# Interface edits to a nanobody modelled against a TIM barrel protein

The starting design is a 123-residue nanobody (VHH) with tyrosine-rich CDR2 and CDR3 loops. In the model it adopts no well-defined position on its target, a xylose isomerase-like TIM barrel domain-containing protein from an Acidobacteriota bacterium. All structures and binding outcomes here are computed, with no measurements behind them.

Target sequence: MVNIAVDGEHSPYATDRAERDKAVAFSRQWVDAAVAIGSPCIRTNLPAAKDSKPKVERTADSLSRVVEYAAAKKIVVNLENDNPLSEDPFFLVKVIEKVNSPWLHALPDFANTLARYDEKHAYEGIDAMFAHAYCISHVKDGEPDEKGKLVHVDMAKTFGFLKQHGYKGYLSMEFDQPGDPYRGTAALIETTVKYLS

Starting design: QVQLVETGGGLVQAGGSLRLSCVASGGTFSIKRMGWFRQAPGKERDFVAGIYWNADYTYYQDSVKGRFTISRDNAKNTVYLQMNSLKPEDTAVYYCKAKVYPIYSGGGYEYVWGRGTLVTVSS

Numbering runs sequentially along each chain rather than following an antibody scheme. Each mutant is made from, and compared with, the best design so far, called the working design. All edits are in the binder.

## 1. Tyr52Gly, Tyr57Arg, Tyr59Ser and Tyr109Leu

With these edits installed, the nanobody is predicted to be an inferior binder. Three aromatic rings leave CDR2 and one leaves CDR3. Neither design docks reliably, so the decline cannot be traced to particular contacts.

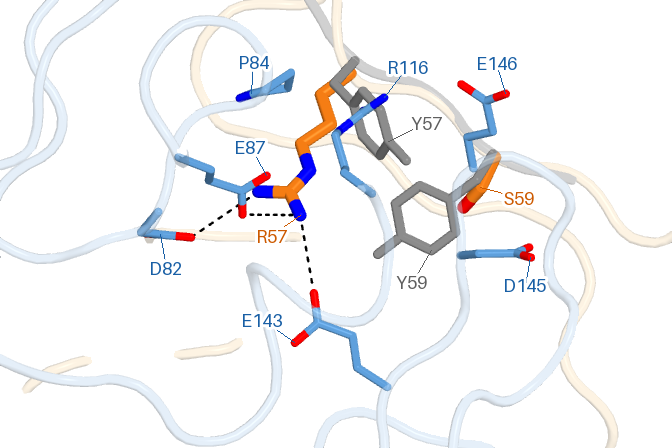
Tyr57Arg and Tyr59Ser with target Pro84, Arg116 and Glu146, the old binder overlaid on the new pose; old side chains are gray, new ones orange and target residues blue. Here and below, any dashes link polar atoms that lie close in one sampled model; some don't hold up in repeat predictions, and the text doesn't count them.

## 2. Ile103Leu

Following Ile103Leu, the modelled complex is less stable. This CDR3 edit keeps size and hydrophobicity while moving the side-chain branch away from the backbone. The pose remains uncertain and offers no explanation.

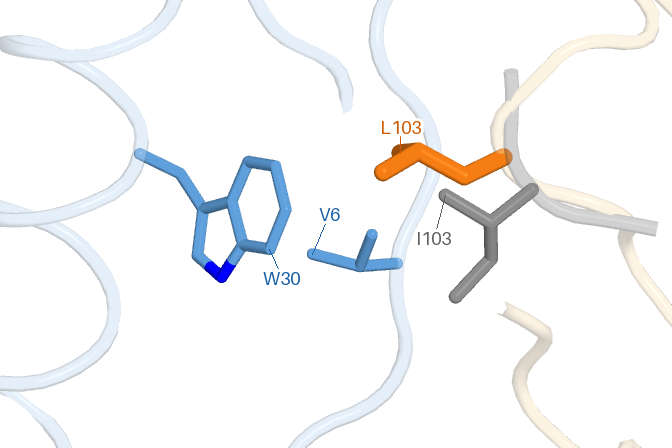
Ile103Leu with target Val6 and Trp30.

## 3. Ala55Met, Tyr101His, Tyr109Asp and Tyr111Asn

With these edits, the binder's predicted hold on the target loosens. Three CDR3 tyrosines become smaller polar residues, and CDR2 gains a flexible hydrophobic side chain. No dependable interface emerges.

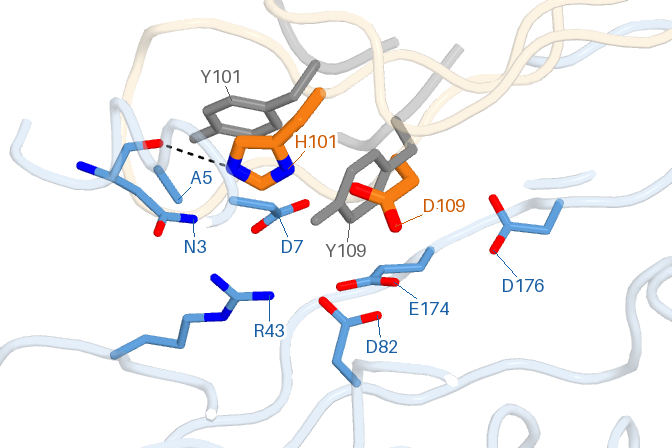
Tyr109Asp and Tyr101His with target Asp7, Arg43, Glu174 and Asp176.

## 4. Lys32Arg, Tyr59Phe, Tyr104Asp and Tyr111Glu

Applied to the working design, this set is predicted to disfavor binding. CDR1 keeps its positive charge and CDR2 loses a hydroxyl, while two CDR3 rings give way to acids. Docking stays unresolved, and no single edit can be blamed.

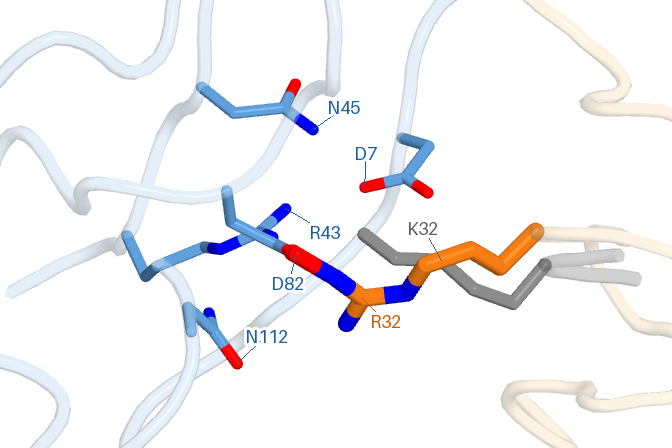
Lys32Arg with target Asp7, Arg43 and Asp82.

## 5. Ala55Asp and Gly108Tyr

For this pair, predicted binding worsens. An added carboxylate in CDR2 and a ring replacing a flexible CDR3 glycine are not enough to settle the binder on the target.

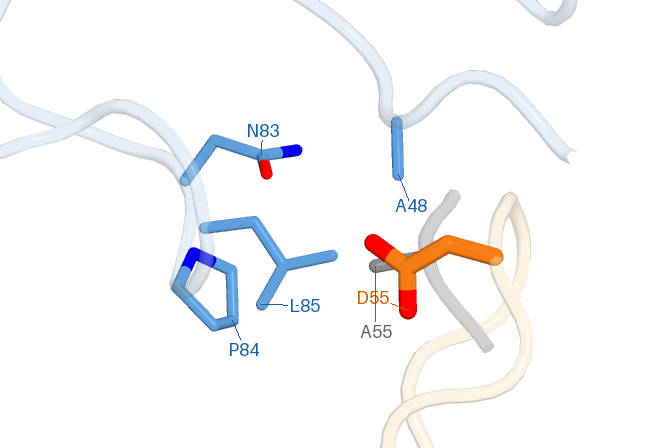
Ala55Asp with target Ala48, Asn83 and Pro84.

## 6. Tyr59Phe

With Tyr59Phe installed, the nanobody is expected to be a roughly equivalent binder. The CDR2 ring stays and only its hydroxyl goes, which suggests that the hydroxyl matters little in this still poorly docked design. The edit is not retained.

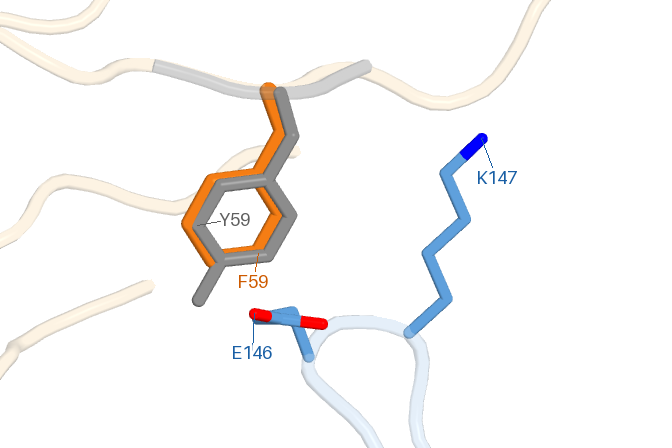
Tyr59Phe with target Glu146 and Lys147.

## 7. Tyr57Met and Tyr59Lys

Following these edits, the complex is predicted to be less stable. Two rigid CDR2 rings become flexible chains, one positively charged. The binder's placement is too uncertain to show why this hurts.

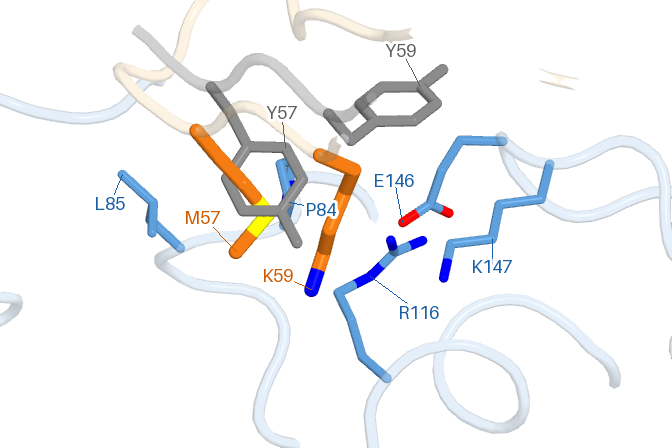
Tyr57Met and Tyr59Lys with target Pro84, Leu85, Glu146 and Lys147.

## 8. Tyr52Leu and Tyr101Asn

With this pair, the computed hold on the target loosens. CDR2 trades a ring for an aliphatic side chain, and CDR3 trades one for a small amide. There are again no reliable contacts to compare.

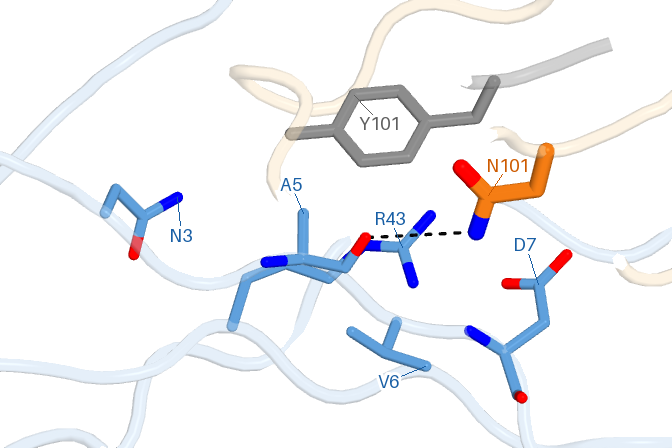
Tyr101Asn with target Asn3, Asp7 and Arg43.

## 9. Arg33Val

Applied to the working design, Arg33Val disfavors binding in the prediction. A long, positive hydrogen-bond donor in CDR1 becomes short and nonpolar. As a lone edit it argues for arginine over valine here, although no partner can be assigned.

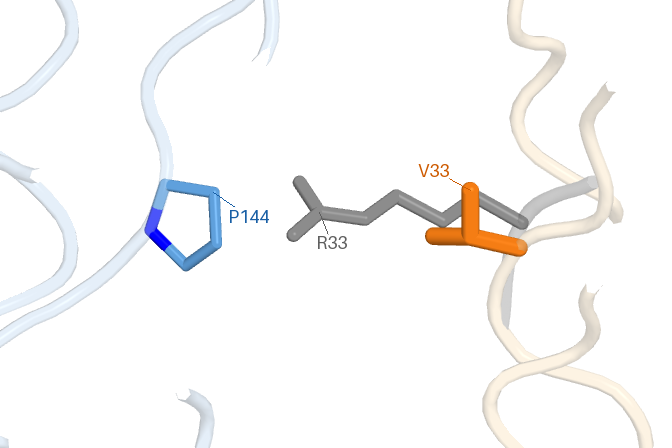
Arg33Val with target Pro144.

## 10. Tyr59Asp

For Tyr59Asp, modelled binding worsens, and the pose stays undefined. Since phenylalanine is tolerated at this CDR2 position, the cost probably comes from losing the ring or adding negative charge.

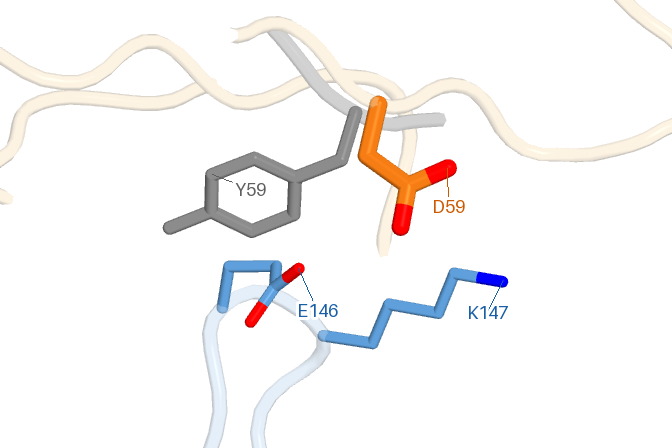
Tyr59Asp with target Glu146 and Lys147.

## 11. Tyr57Met

With Tyr57Met alone, the nanobody is predicted to be an inferior binder. This isolates one edit from mutant 7 and suggests that a flexible hydrophobic chain cannot stand in for this CDR2 tyrosine. Docking is too ambiguous to say more.

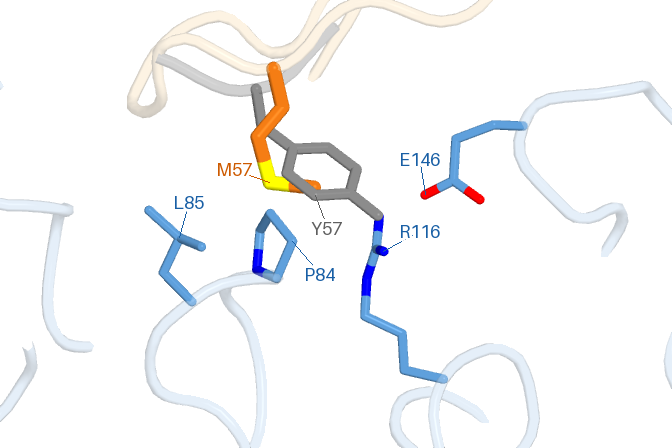
Tyr57Met with target Pro84, Leu85 and Arg116.

## 12. Tyr52Glu, Tyr104Arg, Tyr109His and Tyr111Ile

Following these edits, the computed complex is less stable. Four tyrosines across CDR2 and CDR3 become charged, polar or aliphatic residues, without yielding a trustworthy pose. The starting sequence remains the working design.

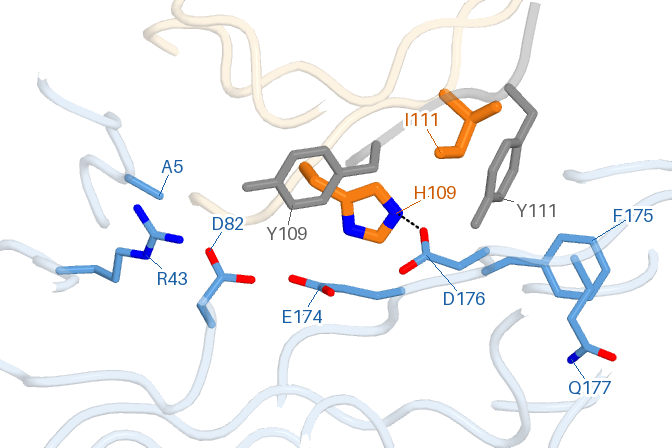
Tyr109His and Tyr111Ile with target Glu174, Phe175, Asp176 and Gln177.

## 13. Tyr52Trp, Ala55Asp, Gly108Tyr and Tyr111His

With these edits, the binder's predicted hold tightens greatly, and the mutant becomes the working design. A defined pose appears, with all four new side chains touching the target.

In CDR2, Trp52 lies against target Pro84 and Glu146 and hydrogen-bonds to the glutamate, a role suited to a broad ring bearing an NH donor. Binder Asp55 rests against target Ala48 and Pro84. In CDR3, Tyr108 covers a nonpolar patch formed by the target's loop residue Phe175 and helical Pro181. Binder His111 fits against target Pro144, Asp176 and Gln177, hydrogen-bonding to both the backbone and side chain of Asp176.

Ala55Asp and Gly108Tyr are unfavorable as a pair in mutant 5, so the gain appears to require Tyr52Trp, Tyr111His or both. Their individual shares are unknown.

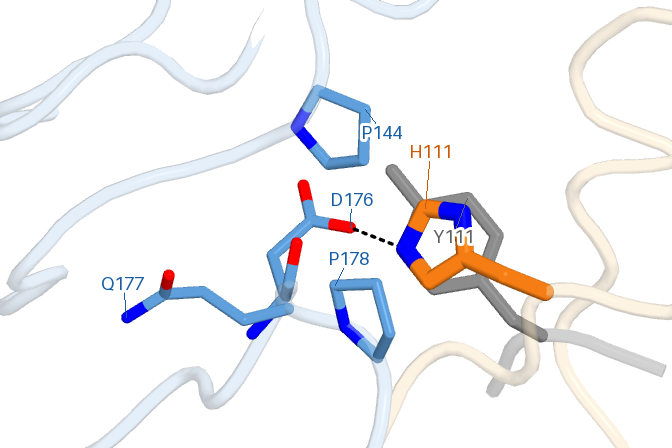
Tyr111His with target Pro144, Asp176, Gln177 and Pro178.

## 14. Asp56Tyr and Ser105Gly

Applied to the working design, this pair is predicted to favor binding, and both edits are carried forward. In CDR2, Asp56 only grazes target Lys50, and its replacement makes no consistent contact. CDR3 position 105 has no lasting partner before or after. Binder Asn54 does gain contact with target Glu9, so the benefit may come from a loop adjustment, but the edited residues' own contacts do not explain it.

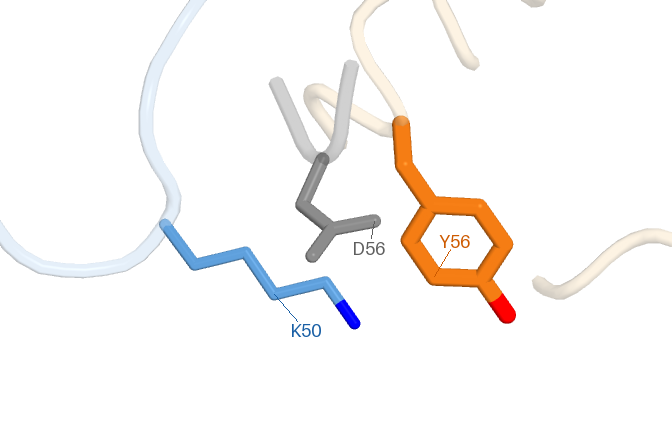
Asp56Tyr with target Lys50.

## 15. Asn54Gln, Asp55Arg, Tyr57Arg and Tyr108Leu

For this set, predicted binding worsens sharply. The defined pose is lost and the edits are discarded.

In the working design, binder Asn54 touches target Gly8 and Glu9. Binder Asp55 nestles among target Pro47, Ala48 and Pro84, hydrogen-bonding to the Ala48 backbone and to Asn83. A long, positive arginine is unlikely to reproduce that compact acceptor arrangement. The edits also remove the binder's Tyr57 ring from target Pro84 and Leu85, and its Tyr108 ring from target Phe175 and Pro181. Any of these changes could contribute.

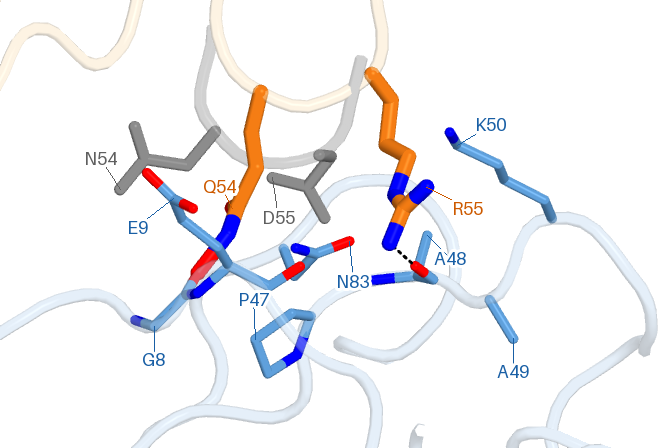
Asp55Arg and Asn54Gln with target Gly8, Glu9, Ala48 and Asn83.

## 16. Val100Ala

With Val100Ala installed, the nanobody is predicted to be a superior binder, and it becomes the working design. Neither side chain at this CDR3 position engages the target persistently. Elsewhere, binder Tyr56 gains a main-chain hydrogen bond with the backbone of target Ala48, while binder Tyr109 loses contact with target Glu174. The effect is probably indirect, with the smaller residue perhaps letting the loops settle differently.

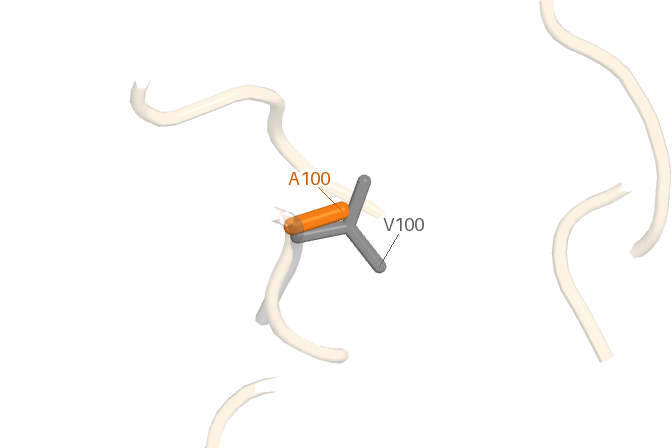
Val100Ala, with no target residue near enough to be drawn.

## 17. Tyr57Asp and Tyr108Val

Following these edits, the modelled complex is far less stable, and neither is kept. Binder position 57 gives up its contacts with target Pro84 and Leu85. The new aspartate forms a salt bridge with target Arg116 but also approaches the like-charged Glu146. Binder Val108 still touches target Pro181 but no longer reaches Phe175.

Other contacts shift too. Binder Arg33 exchanges contact with target Glu146 for a hydrogen bond to the Asp145 backbone, binder Lys99 gains a salt bridge with target Glu143, and binder Asn54 leaves target Asp7 and Glu9. The new polar pairings apparently cannot offset the lost packing and added repulsion, though the two edits cannot be separated.

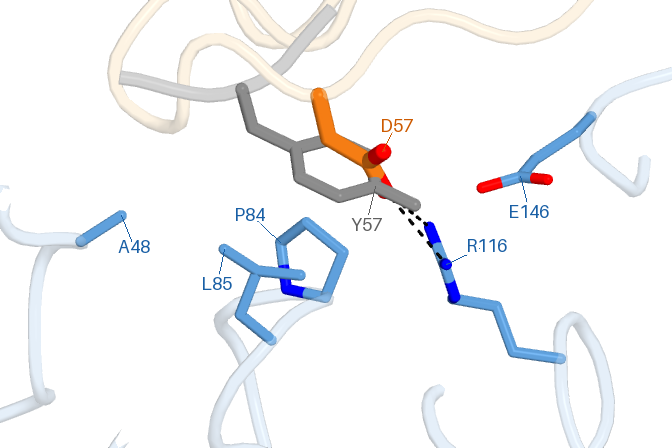
Tyr57Asp with target Pro84, Leu85, Arg116 and Glu146.

## The final design

Mutant 16 is the best overall, carrying Tyr52Trp, Ala55Asp, Asp56Tyr, Val100Ala, Ser105Gly, Gly108Tyr and Tyr111His. It is predicted to bind far better than the starting design, with moderate confidence in its interface.

Final sequence: QVQLVETGGGLVQAGGSLRLSCVASGGTFSIKRMGWFRQAPGKERDFVAGIWWNDYYTYYQDSVKGRFTISRDNAKNTVYLQMNSLKPEDTAVYYCKAKAYPIYGGGYYEHVWGRGTLVTVSS

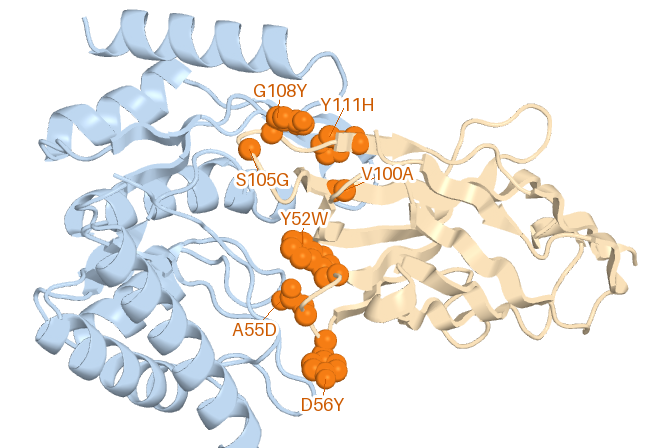
The whole final complex, with the target pale blue, the binder pale orange and side chains that differ from the start as orange spheres.

## What this target wants from a binder

The modelled site consists mostly of loops, with acidic residues flanking small nonpolar patches. The predictions favor aromatic cover for those patches: binder Trp52 and Tyr57 around target Pro84, and binder Tyr108 over target Phe175 and Pro181. Further rings, binder Tyr59 and framework Phe37 and Phe47, meet the target's Glu146–Gly148 stretch.

The target's acids are matched by donors and positive charges. Binder Trp52 hydrogen-bonds to target Glu146, and binder His111 to target Asp176. Binder Lys32 forms salt bridges with target Asp7 and Asp82, and binder Lys99 with target Asp176, although these lysines also lie near target Arg43 and Lys140, respectively.

The favored design also grips the target's backbone: binder Asp55 and the Tyr56 main chain bond to Ala48, binder Arg33 to Pro144, and the binder's Gly107 and Tyr109 main chain to Phe175. A small alanine is preferred to valine at binder position 100, away from direct contact.

The predictions disfavor valine at binder position 33, methionine at 57, aspartate at 59 and leucine at 103, each tested alone in the starting design. Combined edits also caution against arginine at 55 and against replacing the rings at 57 and 108, even when a salt bridge is gained in exchange.